Interviewer: A cysteine sits on a helix in the middle of this site, with isoleucines on one side and basic residues on the other. It belongs to a helix-turn-helix type 11 domain-containing protein, and the binder is a 91-residue minibinder.

The target is: MNIVDYIPVGYQNAVTRKQLCILTGLSDRKVRDLIADARRETPIINQQDSKGYYIPDTGSIIDMCALRRYVKQEEHRLKSIGWSLKAARRAAGDE

The starting design is: MPEASPAERRANERVLRRTGRRARRILREEGFSEGEIDYELAFAKGVLRELLDRGEVDRSDPEMVLLLMLVTIFGVPEAEELAAAARRRGQ

Co-folded model of the target and the binder:
């Protein structure tokens, strides 16, 4: 199963996780796991407000700006994880 | 596409300054702190500067520049709602 085949291109065409479950016949957990795995190779943006997932359209300037935001958000998340891990490792005596 | 001349870059910076002031007001209304505003605007202006300097966005359409700044900060569809609201207020 390649979940990317069910995820549309362009923010206007976004599909919800619930719709992906219906289209694929898979559980919510399985769909989440497949999306997480697919994100290793392809940007998959999730719009807030339950509008769902899409792959950014490289021909759309709006989509490319949304992609720039997504990258910034992921970089911030990675940095935040790094800080919390540092504190946790120190408390655990791993330093 | 040919890169912007020095005169075009200056014109682009003027549009970025004007639309940046509008975006700052929107960010304040949405509850961002001044530090958050400075960070978000610096990032969004950087993205828009690249697009304007490459001619991918028309500097004579400041509403589109504002919309794209807001997409870069808030994502879609929230940016579209905020841009429309700002236009109704003349902001």
């Amino acid at each position: 199963m390649n979940i990317v085949d069910y995820i549309p291109v362009g923010y206007q065409n976004a599909v919800t996780r619930k719709q992906l479950c219906i289209l694929t016949g898979l559980s919510d957990r399985k769909v989440r796991d497949l999306i997480a795995d697919a994100r290793r190779e392809t940007p998959i943006i999730n719009q807030q407000d339950s509008k769902g997932y899409y792959i950014p359209d490289t021909g759309s300037i709006i989509d490319m700006c949304a992609l720039r935001r997504y990258v910034k958000q992921e970089e911030h998340r990675l940095k935040s994880i790094g800080w919390s891990l540092k504190a946790a490792r120190r408390a655990a005596g791993d330093e | 596409m040919p890169e912007a001349s020095p005169a075009e870059r200056r014109a682009n910076e003027r549009v970025l300054r004007r639309t940046g002031r509008r975006a700052r007001r929107i960010l304040r209304e949405e509850g961002f702190s001044e530090g958050e505003i400075d960070y978000e605007l610096a990032f969004a202006k950087g993205v828009l500067r690249e697009l304007l300097d490459r001619g991918e966005v028309d500097r004579s359409d400041p509403e589109m520049v504002l919309l794209l700044m807001l997409v870069t900060i808030f994502g879609v569809p929230e940016a579209e709602e905020l841009a429309a609201a700002a236009r109704r207020r003349g902001q």

How do they meet?

Designer: A prediction model supplies every structure and binding outcome here, and nothing is measured. The binder's second and third helices cover the target's Ile61, Ile62, Cys65 and Ala66, along with its Arg68, Arg69, Lys72 and His76. The fourth helix reaches the target's Tyr11. Each trial changes the binder and is compared with the parent, the best design so far.

Interviewer: What happens with leucine in place of Val71, in the third helix?

Designer: It is predicted to weaken binding greatly. Valine nestles against the target's Ile62, Cys65 and Ala66, whereas leucine keeps only Ile62, perhaps because it is too long. The backbone of binder Thr72 gains a hydrogen bond to target Lys72, but binder Glu80 loses its bond to Tyr11.

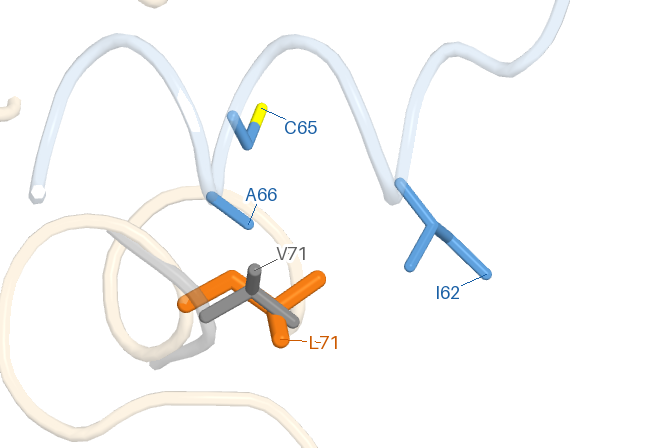
Leucine in place of Val71, with the old side chain gray, the new one orange, and target Ile62, Cys65 and Ala66 blue. The close-ups each come from a single predicted structure, whose polar contacts are dashed; some don't hold up in repeat predictions, and the text doesn't count them.

Interviewer: And isoleucine in place of Val71, with arginine in place of Glu40 in the second helix?

Designer: The pair underperforms badly in silico, yielding no reliable complex. Glu40 forms a salt bridge with target Lys72, which arginine would repel, and isoleucine may crowd valine's niche. Either could be responsible.

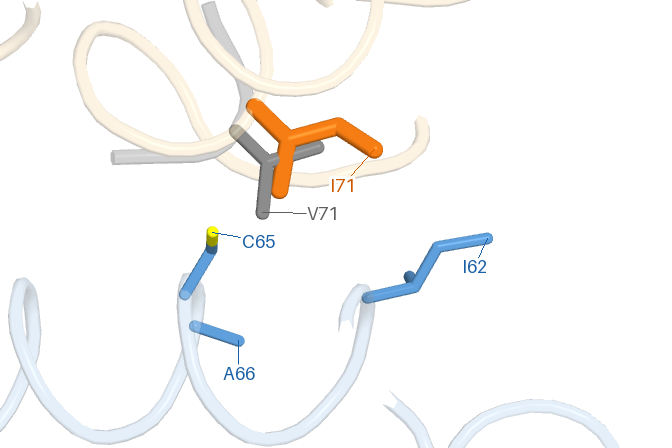
Isoleucine in place of Val71, near target Ile62, Cys65 and Ala66.

Interviewer: What about methionine in place of Phe43, in the second helix?

Designer: That is predicted to weaken binding severely, leaving the binder's placement uncertain. The ring lies against target Arg68 and Lys72, whose long stems suit a flat aromatic face. Flexible methionine probably cannot supply that surface.

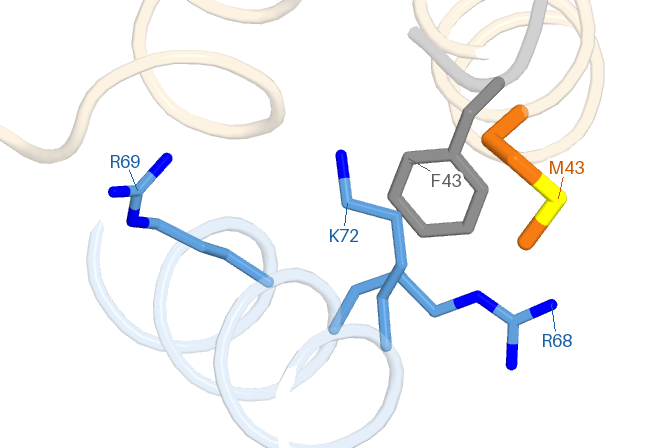
Methionine in place of Phe43, near target Arg68, Arg69 and Lys72.

Interviewer: Suppose we have glycine in place of Phe43 and methionine in place of Ile73, in the third helix.

Designer: This falls far below the parent in silico, with no dependable pose. Glycine removes the ring altogether. Ile73 bonds to target Arg69 through its backbone, which methionine shares, so the ring is the likelier cause, though the changes are not separated.

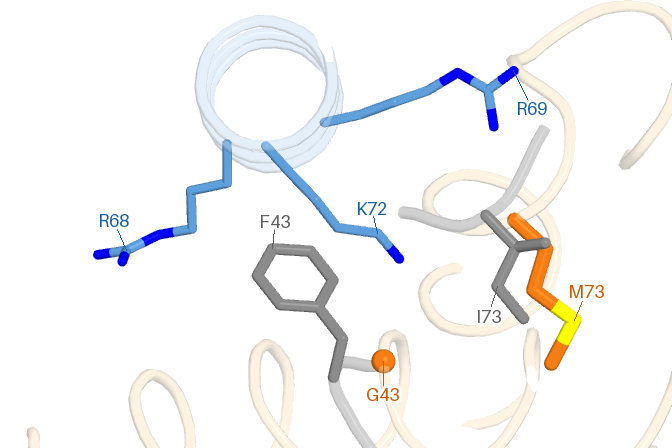
Glycine in place of Phe43 and methionine in place of Ile73, near target Arg68, Arg69 and Lys72.

Interviewer: How does alanine in place of Gly46 fare?

Designer: Predicted binding is essentially unchanged, so the parent stays. At this second-helix position, neither residue makes lasting contact with the target.

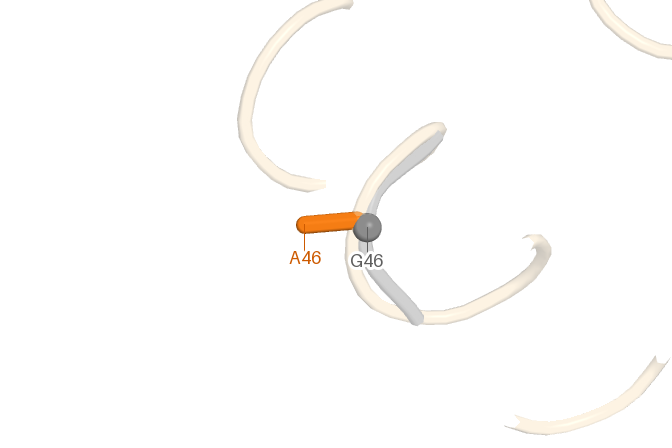
Alanine in place of Gly46, with no target residue near enough to draw.

Interviewer: And alanine in place of Leu68, in the third helix?

Designer: It underperforms in silico. Leucine covers target Ile61, Ile62 and Cys65, which alanine only grazes. Binder Leu67 and Val76 pick up Ile62, but Leu51 leaves Ile61 and Glu80 loses its bond to Tyr11. This nonpolar patch seems to need leucine's reach.

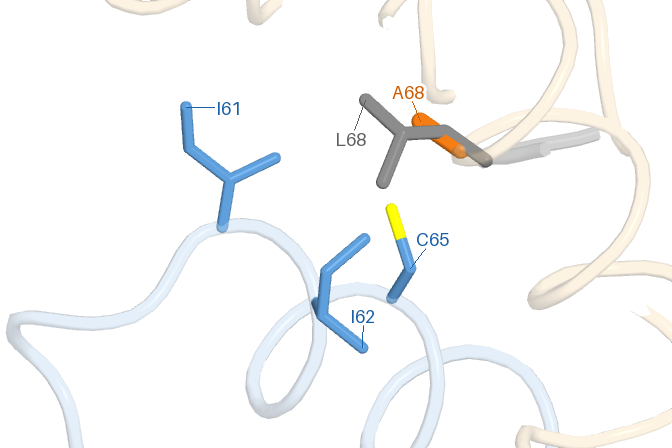
Alanine in place of Leu68, near target Ile61, Ile62 and Cys65.

Interviewer: What of lysine in place of Phe43, with aspartate in place of Ile73?

Designer: Together they are predicted to weaken binding sharply, and no convincing complex emerges. Lysine trades the ring for a positive charge beside target Arg68 and Lys72. Aspartate might suit the target's Arg69, but its own effect cannot be read here.

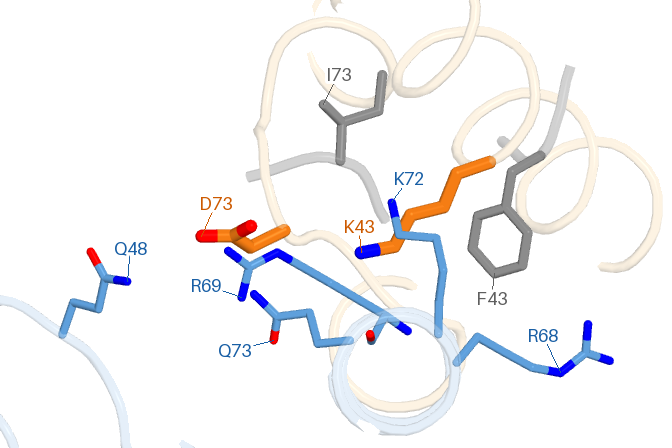
Lysine in place of Phe43 and aspartate in place of Ile73, laid onto the parent's pose near target Arg68, Arg69 and Lys72.

Interviewer: What does lysine in place of Phe74 do, in the third helix?

Designer: It performs on a par with the parent in silico and is not kept. The backbone hydrogen bond to target Arg69 survives, suggesting that this ring is dispensable. Binder Glu78 also comes near the like-charged target Asp49, with no evident net cost.

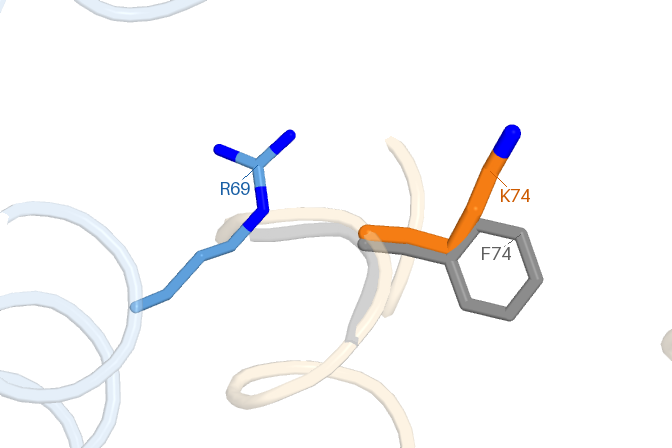
Lysine in place of Phe74, near target Arg69.

Interviewer: And tryptophan in place of Phe74?

Designer: That underperforms by a wide margin in silico. The backbone bond gives way to a faint touch on target Arg69. Since lysine is tolerated, the broad, rigid indole may be displacing the backbone.

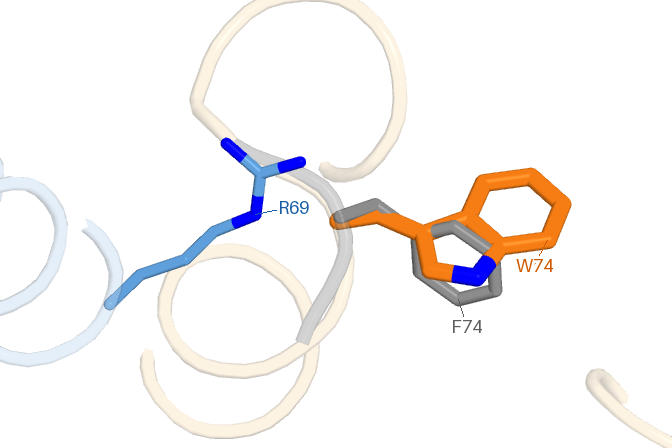
Tryptophan in place of Phe74, near target Arg69.

Interviewer: Take leucine in place of Val71 with tyrosine in place of its neighbor Thr72.

Designer: The combination is predicted to weaken binding heavily, with no trustworthy pose. Threonine only brushes target Cys65, Arg69 and Lys72, and tyrosine may not fit there. Leucine already fares poorly alone, so we learn only that tyrosine does not rescue it.

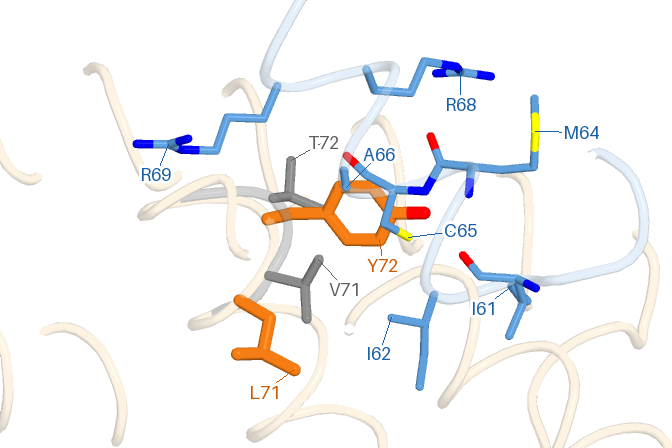
Leucine in place of Val71 and tyrosine in place of Thr72, laid onto the parent's pose near target Ile62, Cys65, Ala66 and Arg69.

Interviewer: What about valine in place of Leu51, in the second helix?

Designer: Predicted binding holds about level, and the parent remains. Valine still meets target Ile61, although binder Val57 loses touch with that residue. A smaller hydrophobic side chain apparently suffices.

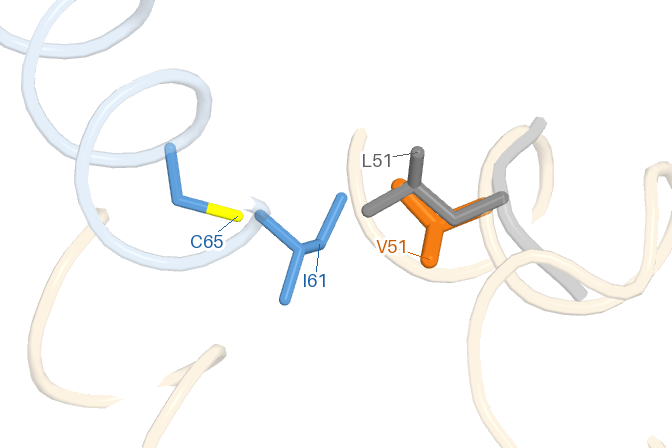
Valine in place of Leu51, near target Ile61 and Cys65.

Interviewer: And aspartate in place of Glu40, plus alanine in place of Val57, in a loop?

Designer: They underperform markedly in silico. Aspartate keeps the salt bridge to target Lys72, while alanine hardly reaches target Ile61. The shorter acid could strain the pose, or the lost nonpolar cover could matter, but this pairing cannot tell us which.

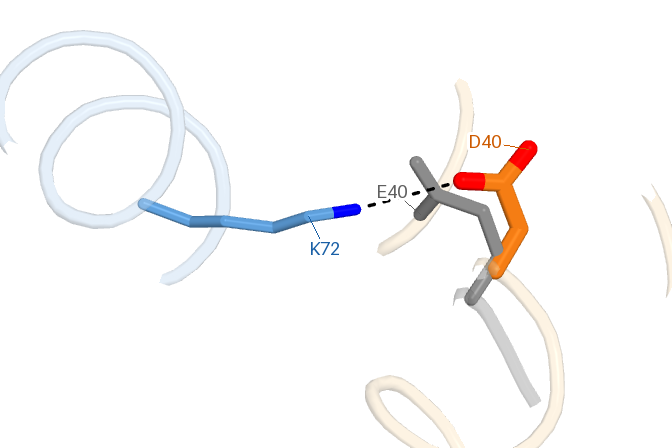
Aspartate in place of Glu40, near target Lys72.

Interviewer: What happens with proline in place of Val76, in the fourth helix?

Designer: It is predicted to strengthen binding, and this design becomes the parent. Valine rests on target Tyr11, and proline adds Ile62 and Ala66, although binder Phe74 loses its backbone bond to Arg69. Proline is often comfortable at the start of a helix, and its compact ring plausibly fills this corner better.

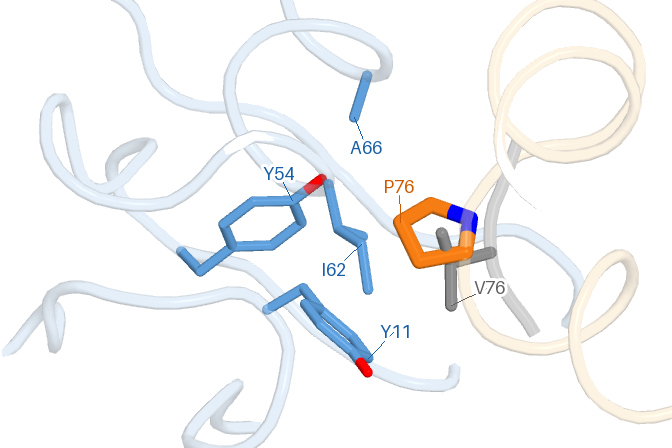
Proline in place of Val76, near target Tyr11, Tyr54, Ile62 and Ala66.

Interviewer: How about glycine in place of Leu51?

Designer: It underperforms the new parent in silico. Contact with target Ile61 disappears, and the return of binder Phe74's bond to Arg69 does not compensate. Given that valine was tolerated, the position seems to need some nonpolar bulk, and glycine may also loosen the helix.

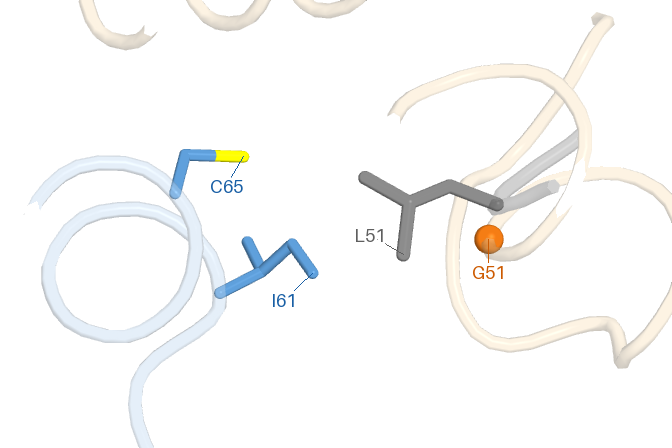
Glycine in place of Leu51, near target Ile61 and Cys65.

Interviewer: And phenylalanine in place of Leu51, with arginine in place of Glu81 in the fourth helix?

Designer: This outperforms the parent in silico, and both changes carry forward. Phenylalanine keeps target Ile61 and extends to Cys65. Arginine gives up glutamate's salt bridge to target Lys51 and finds no steady partner. Wider hydrophobic cover is a plausible explanation, but neither change is tried alone.

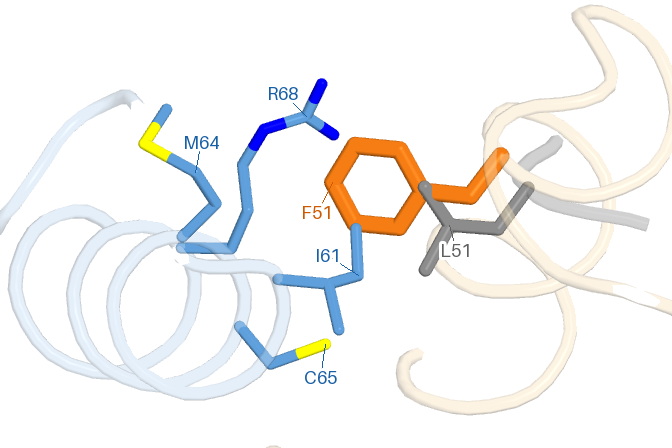
Phenylalanine in place of Leu51, near target Ile61, Met64, Cys65 and Arg68.

Interviewer: What does phenylalanine in place of Leu48 do, in the second helix?

Designer: It is predicted to weaken binding substantially. Leucine only skims target Cys65, and phenylalanine makes no lasting contact. So small a difference does not explain the result, though the ring might disturb the binder's own core.

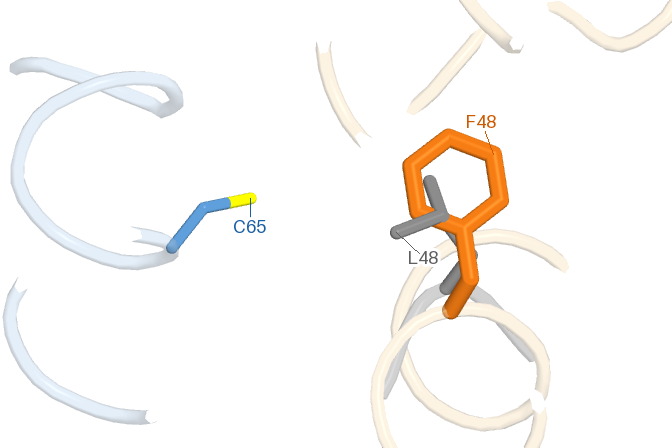
Phenylalanine in place of Leu48, near target Cys65.

Interviewer: What about valine in place of Phe43 and tyrosine in place of Phe74?

Designer: In silico, that underperforms severely. Valine keeps target Lys72 but loses Arg68. Tyrosine retains the backbone bond that Phe74 makes to target Gln48 in this parent. Suspicion falls on valine, given the earlier replacements of Phe43, but tyrosine could contribute.

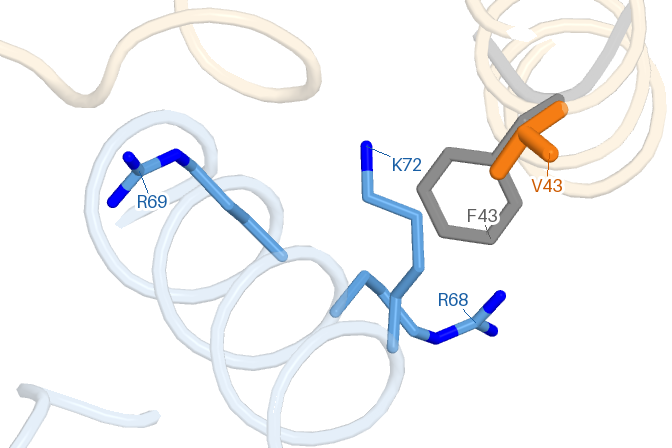
Valine in place of Phe43, near target Arg68, Arg69 and Lys72.

Interviewer: And isoleucine in place of Glu50, in the second helix?

Designer: It is predicted to weaken binding. Glutamate's salt bridge with target Arg68 becomes a glancing contact, presumably leaving that charge less well paired. Farther off, binder Pro76 gains target Gln47, while Pro77 shifts from Gln47 to Tyr11.

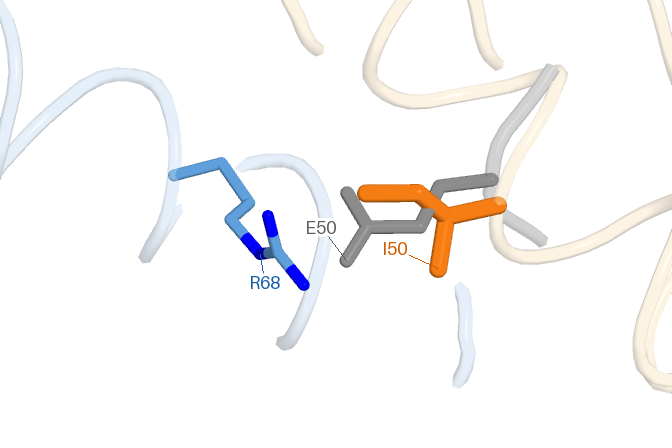
Isoleucine in place of Glu50, near target Arg68.

Interviewer: Which design comes out best overall?

Designer: The one with proline in place of Val76, phenylalanine in place of Leu51 and arginine in place of Glu81. It far outperforms the start in silico, with a confidently modelled interface, even though binder Arg54 sits near the like-charged target Arg68.

Its sequence is: MPEASPAERRANERVLRRTGRRARRILREEGFSEGEIDYELAFAKGVLREFLDRGEVDRSDPEMVLLLMLVTIFGPPEAERLAAAARRRGQ

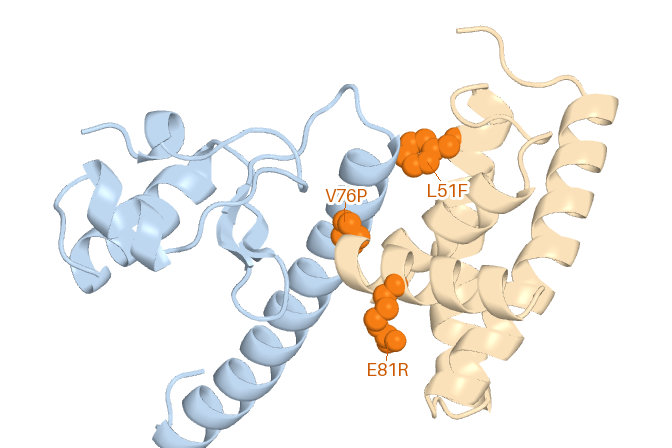
The final complex, with the target pale blue, the binder pale orange, and side chains that differ from the start as orange spheres.

Interviewer: So what does this target want from a binder?

Designer: The predictions favor closely fitted nonpolar cover over its Ile61, Ile62, Cys65 and Ala66. On the binder, that means leucine at 68, a compact valine at 71, and proline at 76, which also meets target Tyr11. Position 51 wants a hydrophobic side chain, with phenylalanine in the best design.

Along the basic stretch, they favor binder Phe43 against target Arg68 and Lys72, and Glu50 paired with Arg68. Binder Glu40 pairs with Lys72 and Val57 meets Ile61, though neither is changed alone. Binder Tyr39 at target His76, and Glu80 at Tyr11, are present but never varied.

The changes to avoid are replacing the ring at 43, enlarging 71, stripping bulk from 51 or 68, removing the acid at 50, and introducing tryptophan at 74 or phenylalanine at 48.